Design review of a minibinder against a YybH family protein

The target is a YybH family protein from Pseudomonadota.

Target sequence: MTLHDQIQDAETALADAIASRDSAAVVALYTADARLLPDGGPTMAGSREIASFFDQAFSQGIVGSNFVTLEVDGSAEYVIEIGKYELYAQSGNGPRTVAGSGRYLVAWKCVEGKWRLHRDIFNRVGGAE

Starting binder: QSLYEFFEGLSAEEFLEFLKEAVKRGNYDEEAFEEFLKQHREELQELLEQLENAPPDEKPEIYQKIFALLGRNGFFPMFFYVYFARQAARRR

Co-folded model of the target and the binder:
Amino acid sequence: MTLHDQIQDAETALADAIASRDSAAVVALYTADARLLPDGGPTMAGSREIASFFDQAFSQGIVGSNFVTLEVDGSAEYVIEIGKYELYAQSGNGPRTVAGSGRYLVAWKCVEGKWRLHRDIFNRVGGAE
Amino acid sequence: QSLYEFFEGLSAEEFLEFLKEAVKRGNYDEEAFEEFLKQHREELQELLEQLENAPPDEKPEIYQKIFALLGRNGFFPMFFYVYFARQAARRR
Repeated sequence: MTLHDQIQDAETALADAIASRDSAAVVALYTADARLLPDGGPTMAGSREIASFFDQAFSQGIVGSNFVTLEVDGSAEYVIEIGKYELYAQSGNGPRTVAGSGRYLVAWKCVEGKWRLHRDIFNRVGGAE
Repeated sequence: QSLYEFFEGLSAEEFLEFLKEAVKRGNYDEEAFEEFLKQHREELQELLEQLENAPPDEKPEIYQKIFALLGRNGFFPMFFYVYFARQAARRR
């Protein structure tokens, strides 16, 4: 399995955790000292603050995501990824819509044979594509 | 408990002004935002009237509804841009 495939699989696990709308499940995929840098927002440092970001996103109707790994570079222990994302929102049983889309850069650490997010920054890009 | 307490003391008109500033700061499509305002005028007017008339402890839920409406229409995560626009205005 290539490094690209391993990182895409790790991104799919993150998307599954987001779809469960369980911030503890999401945070378990980050390192304990991770940093999340949301578009326009403050740095979320560590598990508690990162969980707070996702709880806020869920309260605003976020129900899912799609993450596509575009590039990876690094080693078996530490990888830099560039990718693109879509986030989906839904109200009740209404249609699922794209709430936002863009690109991200993630630094991954391999911890006990599993990839965990260590530094995570994303920003919106005009989402015609 | 609520990040929406940050907006205490804002009139509905002031909040709308910060939404428009957030559109610029976040490089959102301004024409799309104006179309969103037109398409959701009645719902937004009702929410802004509720916001203006609600006691402070009820305002956070109303803000949440407004930001959820924005998110469903492609404007997530607008909340942070509004928050920082408000902070910048208070400091300067």

Every structure and outcome here comes from computation, and no binding has been measured.

The first round swaps leucine 3 to histidine in the binder's first helix, and the predicted verdict is strongly destabilizing for binding. In the starting design, which serves as the template, Leu3 rests against the target's Gln56. With histidine, the binder has no reliable placement on the target. A polar ring may be a poor substitute for a greasy side chain here, and the template stays.

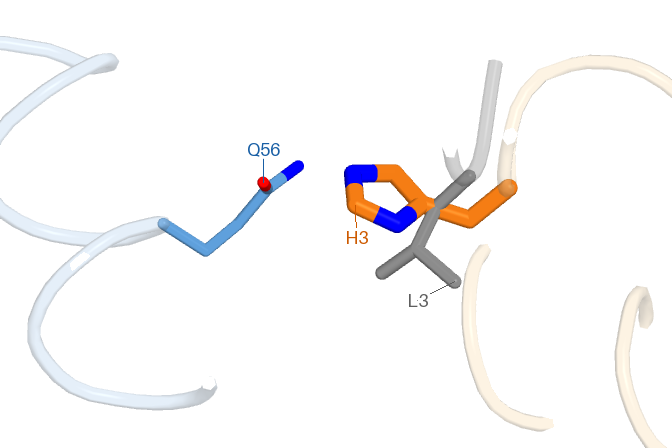
Leucine 3 to histidine, overlaid on the earlier pose beside Gln56, with the old side chain gray, the new one orange and target residues blue. Each close-up shows one of several predicted models, with close polar atoms joined by dashes; a bond that most other predictions lack is treated as absent in the text.

Consider next phenylalanine 67 to methionine, in the binder's fourth helix. Relative to the template, predicted affinity is sharply lowered. Phe67 lies against Gln60 on a target helix, while the methionine variant has no dependable pose. Both residues are hydrophobic, so the loss suggests that a flat, rigid ring covers the glutamine better than a flexible chain.

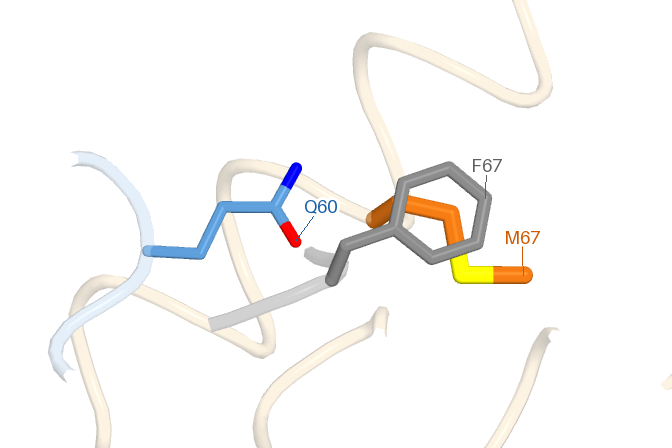
Phenylalanine 67 to methionine, with target Gln60.

In this binder, leucine 3 to glutamine greatly reduces predicted binding. The leucine's contact with target Gln56 gives way to an uncertain docking. Glutamine could in principle hydrogen bond to another glutamine, but this second polar replacement points to a need for nonpolar packing.

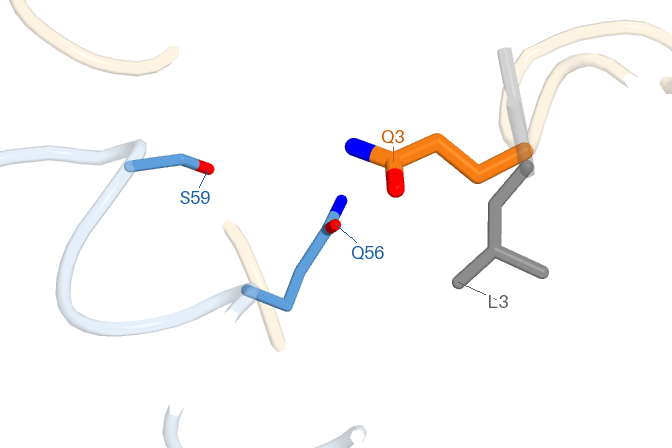
Leucine 3 to glutamine, overlaid on the earlier pose near target Gln56 and Ser59.

The phenylalanine 80 to tryptophan variant is predicted to be a stronger binder than the template. From the fifth helix, Phe80 touches the target loop at Gly40, Gly41, Pro42 and Met44, along with helical Phe53. Trp80 retains Gly41, Pro42 and Met44, and the binder's Phe76 gains a contact with target Gln60. Glycines leave their backbone exposed, which may suit the broader indole ring, although the contacts alone do not explain the gain. The Trp80 design becomes the template.

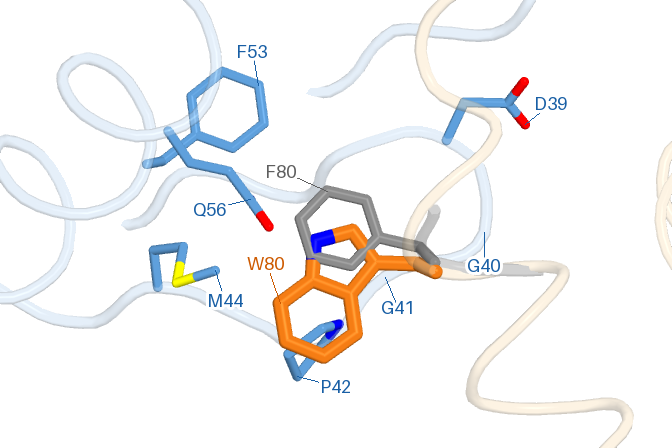
Phenylalanine 80 to tryptophan, with target Asp39 through Pro42, Met44, Phe53 and Gln56.

The swap of glycine 26 to alanine, in the binder's second helix, is computed to be severely destabilizing for binding. Gly26 hydrogen bonds through its backbone to Arg124 on a target strand, and with alanine the complex becomes uncertain. Alanine has the same backbone atoms, so the likely trouble is crowding by its methyl group or a backbone shape that only glycine adopts easily.

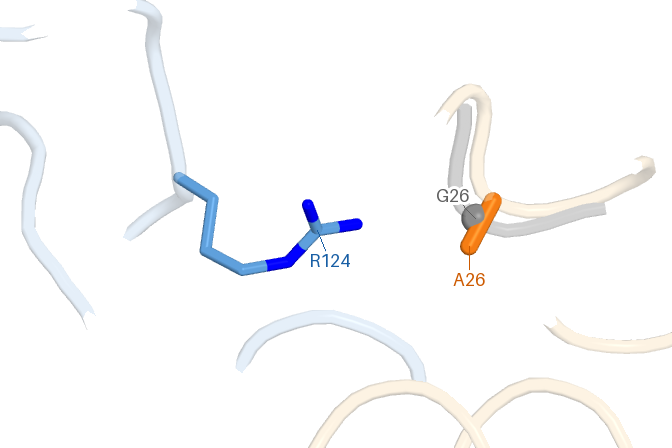
Glycine 26 to alanine, overlaid on the earlier pose beside target Arg124.

With arginine 72 to valine, in the fourth helix, modelled affinity falls far below the template's. Arg72 leans on the target's Ser91 and makes a backbone hydrogen bond to Thr97, whereas the variant finds no convincing pose. Valine is short, branches close to the backbone and favors helices less, so it may cost both reach and local stability.

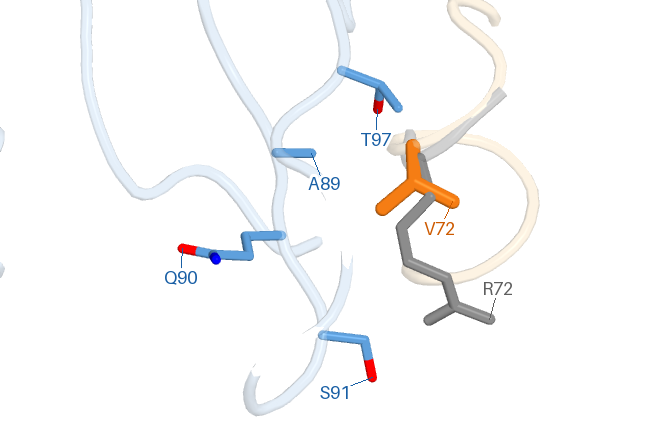
Arginine 72 to valine, overlaid on the earlier pose near target Ala89, Gln90, Ser91 and Thr97.

Swapping phenylalanine 67 to tyrosine reduces predicted binding. Tyr67 sits against target Gln60 just as Phe67 does, so the contacts offer no explanation. The penalty is milder than with methionine, which fits a preference for a ring, while the added hydroxyl may be awkward to bury. Phe67 stays.

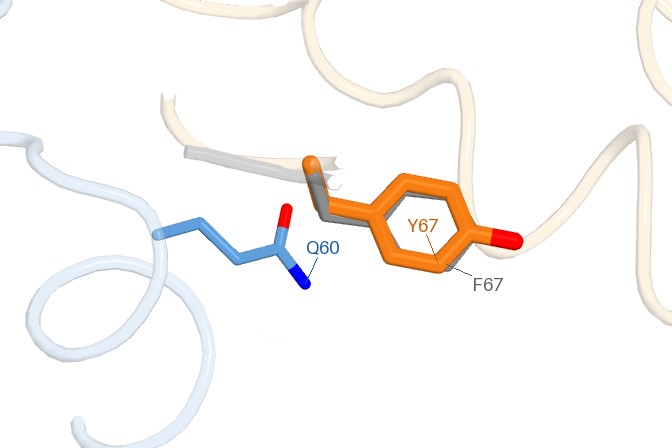
Phenylalanine 67 to tyrosine, with target Gln60.

A variant combining alanine 68 to valine with phenylalanine 76 to isoleucine is expected to bind far more weakly than the template. Ala68, in the fourth helix, touches target Gln60. Phe76, in the fifth, nestles among the target's Ala57, Gln60, Ile62, Leu87 and Ala99, and pairs its backbone with that of Ala99. The variant has no trustworthy placement. Isoleucine may underfill this largely hydrophobic pocket, but the round cannot separate the two swaps.

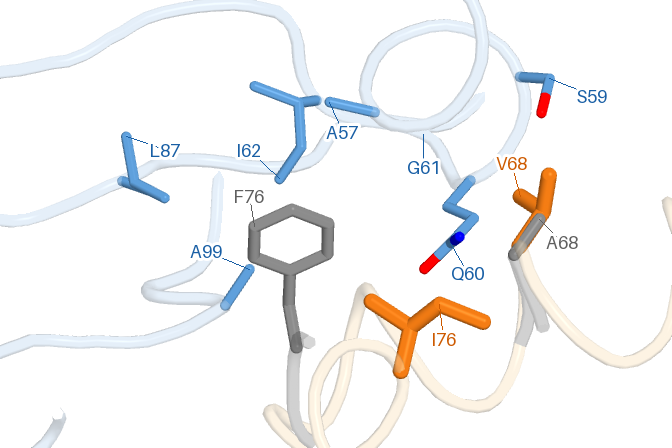
Phenylalanine 76 to isoleucine and alanine 68 to valine, overlaid on the earlier pose near target Ala57, Ser59 through Ile62, Leu87 and Ala99.

The next round pairs glycine 26 to glutamine with glutamine 64 to histidine, and the prediction is strongly destabilizing for binding. In the template, Gly26 bonds to target Arg124, and Gln64, in the fourth helix, rests on target Ser59. Neither contact can be followed in the poorly defined complex that results. Since even alanine is disfavored at 26, losing the glycine could be enough, leaving His64 unjudged.

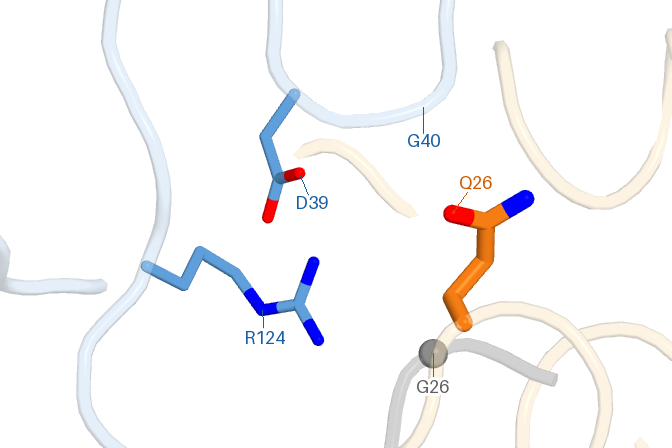
Glycine 26 to glutamine, with target Asp39, Gly40 and Arg124.

Take tyrosine 28 to valine together with arginine 72 to isoleucine. Computed affinity is much lower than the template's. Tyr28, in a binder loop, both lies against target Arg124 and hydrogen bonds to it, while Arg72 meets target Ser91 and Thr97. The variant does not dock convincingly. Valine lacks tyrosine's ring and hydroxyl, and isoleucine repeats the branching already tried at 72, so either could be responsible.

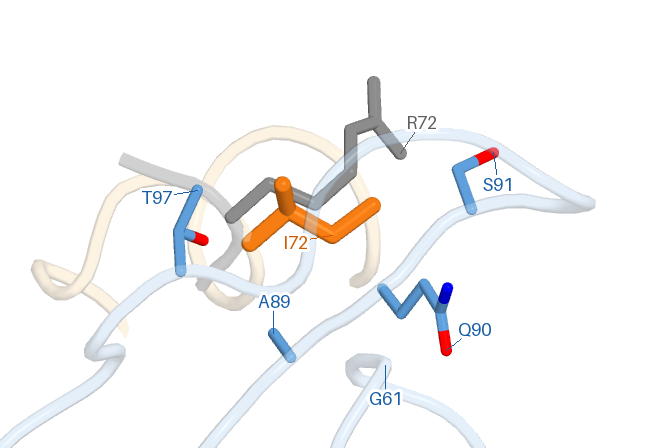
Arginine 72 to isoleucine, overlaid on the earlier pose near target Gly61, Ala89, Gln90, Ser91 and Thr97.

In the binder's fifth helix, proline 77 to histidine boosts predicted binding. Pro77 touches only Arg124 on the target. His77 keeps that contact, extends to Asp39, Tyr85 and Phe122, and hydrogen bonds to Tyr85. A compact ring with polar nitrogens seems well suited to this mix of aromatic and charged neighbors. His77 joins Trp80 in the template.

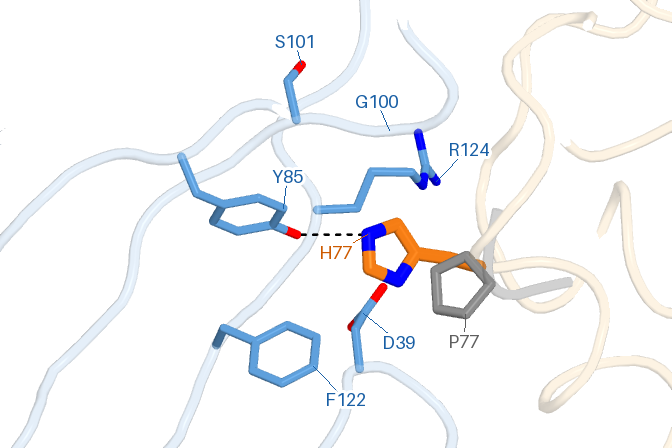
Proline 77 to histidine, with target Asp39, Tyr85, Gly100, Ser101, Phe122 and Arg124.

The tryptophan 80 to phenylalanine variant, set against this template, is a far weaker binder in the prediction. Trp80 now covers the target's Gly40, Gly41, Pro42 and Met44, and restoring the smaller ring leaves the pose in doubt. The direction agrees with the earlier round at 80, but the size is surprising because the starting design docks with Phe80. The larger ring may matter more once His77 is present.

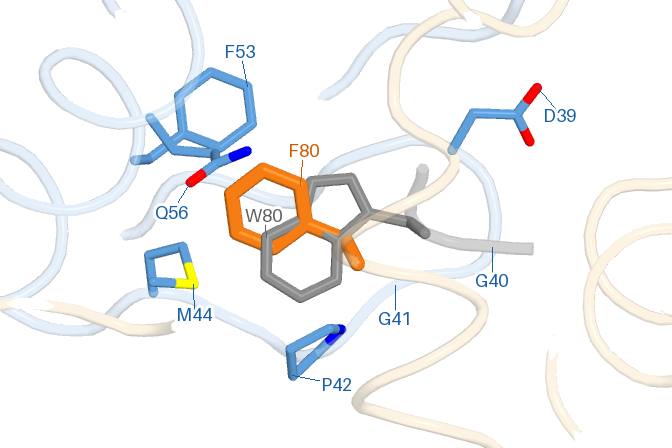
Tryptophan 80 to phenylalanine, with target Asp39 through Pro42, Met44, Phe53 and Gln56.

For leucine 3 to arginine, the modelled verdict is heavily destabilizing for binding. Leu3 still rests on target Gln56, and the arginine variant has no settled position. A long, charged side chain does no better than histidine or glutamine, strengthening the inference that this spot wants a hydrophobic residue.

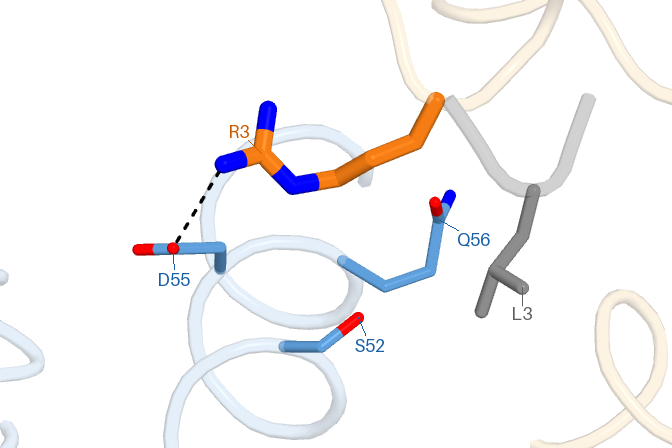
Leucine 3 to arginine, with target Ser52, Asp55 and Gln56.

Consider phenylalanine 79 to glutamine, in the fifth helix. Predicted affinity drops steeply relative to the template. Phe79 also lies against target Gln56, and without it no reliable complex emerges. The ring probably supplies a nonpolar surface for that side chain, and may support the binder's own fold as well.

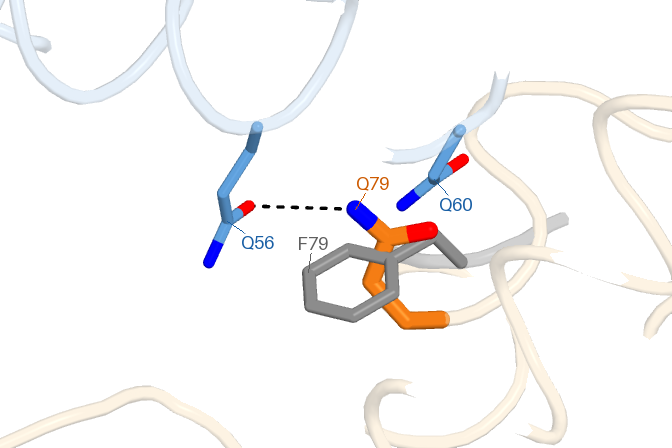
Phenylalanine 79 to glutamine, with target Gln56 and Gln60.

Changing histidine 77 to tyrosine greatly reduces computed binding. His77 fits among the target's Asp39, Tyr85, Phe122 and Arg124 with its hydrogen bond to Tyr85, whereas the tyrosine variant cannot be placed with confidence. As the smaller proline is accommodated, tyrosine is plausibly too long for the space. The template keeps His77.

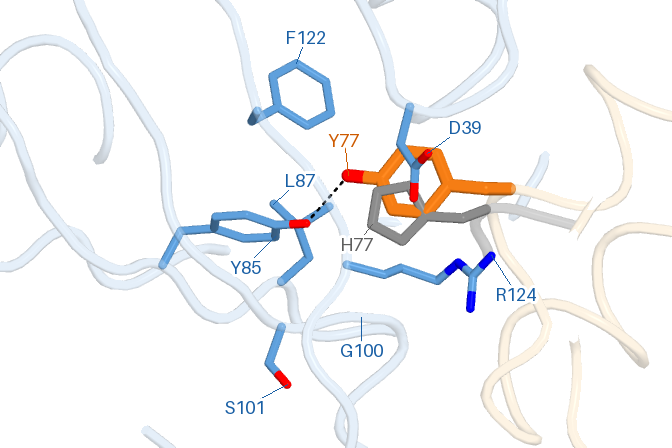
Histidine 77 to tyrosine, with target Asp39, Tyr85, Leu87, Gly100, Ser101, Phe122 and Arg124.

The leucine 3 to phenylalanine variant is predicted to bind more strongly than the template. Phe3 holds the leucine's contact with target Gln56 and also reaches Ser52, about a helical turn away, while the binder's Phe79 picks up target Gln60. A larger hydrophobic face appears to cover more of this helix, consistent with the losses from polar residues here. Phe3 is carried forward.

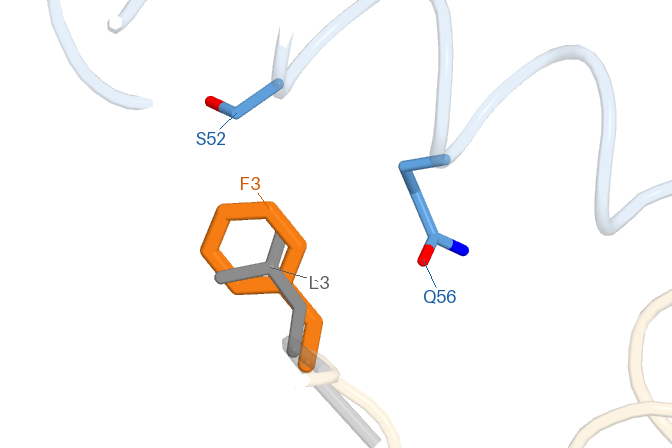
Leucine 3 to phenylalanine, with target Ser52 and Gln56.

Phenylalanine 76 to isoleucine, now made alone, is predicted to be strongly destabilizing for binding. Phe76 occupies the target pocket of Ala57, Gln60, Ile62, Leu87 and Ala99, with its backbone bonded to Ala99, and isoleucine again leaves no credible pose. The pocket seems to need the ring's size and shape. This swap could account for the earlier paired loss, although the template has since changed and Val68 remains untested alone.

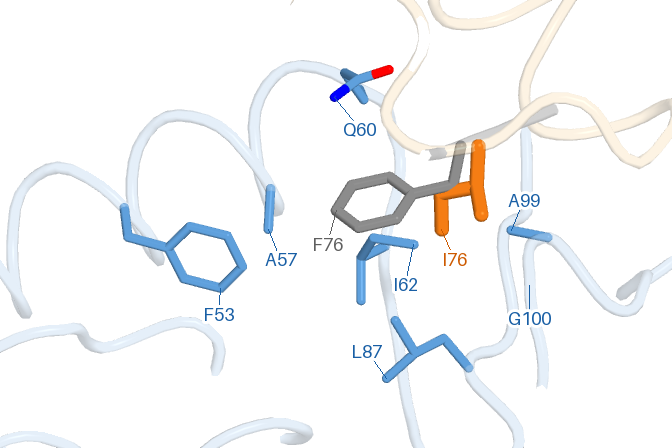
Phenylalanine 76 to isoleucine, overlaid on the earlier pose near target Phe53, Ala57, Gln60, Ile62, Leu87, Ala99 and Gly100.

With alanine 68 to lysine and glycine 71 to alanine, both in the fourth helix, expected affinity rises above the template's. Lys68 touches target Gln60, as Ala68 does. Gly71 only grazes the target's Ala89, Val98 and Ala99, whereas Ala71 settles against Gln60. Alanine may fill a small gap and steady the helix, and lysine offers a long carbon stem for packing, but neither can be credited separately. Both enter the template.

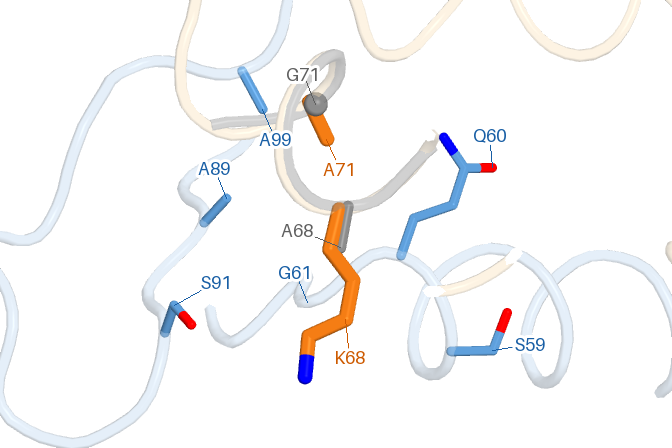
Glycine 71 to alanine and alanine 68 to lysine, with target Ser59, Gln60, Gly61, Ala89, Ser91 and Ala99.

In this template, arginine 72 to valine reduces predicted binding. Val72 keeps the backbone hydrogen bond to target Thr97 but trades Ser91 for Ala89 and Gln90. Elsewhere, the binder's Phe3 gains target Met44 and its Lys68 gains Gly61 and Ser91, while Tyr28 loses its hydrogen bond to target Arg124 and Phe76 loses target Phe53. The binder seems to shift, with the new contacts failing to repay those lost. The penalty is smaller than when this swap was first tried, perhaps because the surrounding interface has improved, and Arg72 stays.

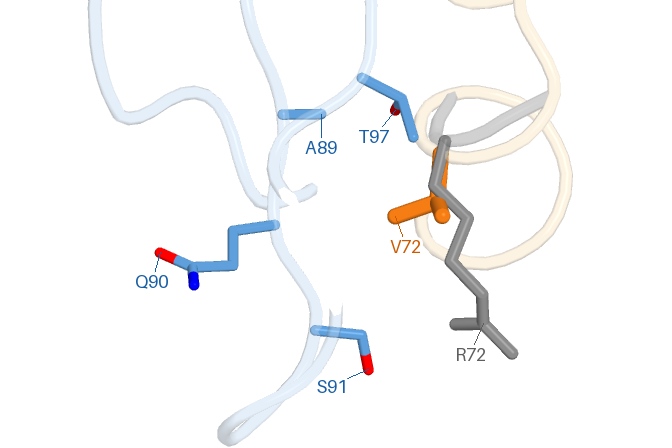
Arginine 72 to valine, with target Ala89, Gln90, Ser91 and Thr97.

The best design overall carries Phe3, Lys68, Ala71, His77 and Trp80. It is predicted to bind far better than the starting design, with a confidently modelled interface.

Final binder: QSFYEFFEGLSAEEFLEFLKEAVKRGNYDEEAFEEFLKQHREELQELLEQLENAPPDEKPEIYQKIFKLLARNGFFHMFWYVYFARQAARRR

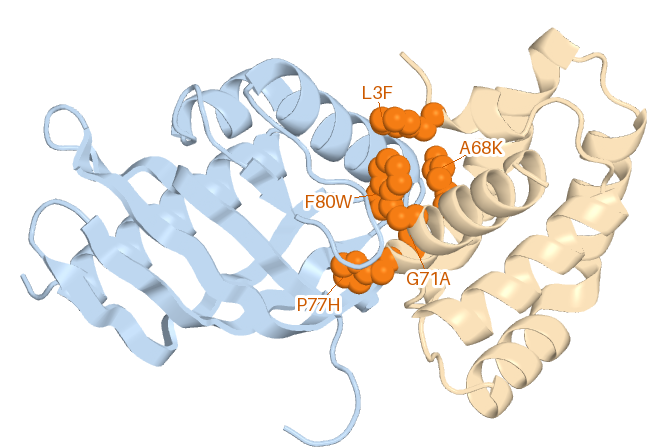
The whole final complex, with the target pale blue, the binder pale orange and side chains that differ from the start as orange spheres.

The predictions favor a binder that covers the target's helix from Ser52 to Gln60 with hydrophobic rings, polar though much of that surface is. Phenylalanine is preferred at binder position 3 over Ser52 and Gln56, at 67 against Gln60, and at 79 across both glutamines. Lys68 and Ala71 are favored as a pair beside Gln60. Phe76 should remain in the pocket between this helix and the target's Leu87 and Ala99, with the backbones of binder residues 75 and 76 bonded to Ala99 and Arg72 nearby at Ser91 and Thr97.

The target's loop around Gly41, Pro42 and Met44 favors a broad tryptophan at binder position 80. Beside target Tyr85 and Phe122, position 77 does best with histidine, compact and able to hydrogen bond. Target Arg124 is met by the binder's Gly26 backbone and by Tyr28, though the tyrosine was never changed alone. The binder's Tyr4 and Gln64 hydrogen bond to the target helix, its Tyr81 bonds to Asp39 and its Phe84 lies on the glycine loop, but their individual value is untested.

The predictions argue against polar or charged residues at binder position 3, glutamine at 79, a side chain at 26 and valine at 72. They also warn against swaps that look conservative: methionine or tyrosine at 67, isoleucine at 76, tyrosine at 77 and a return to phenylalanine at 80.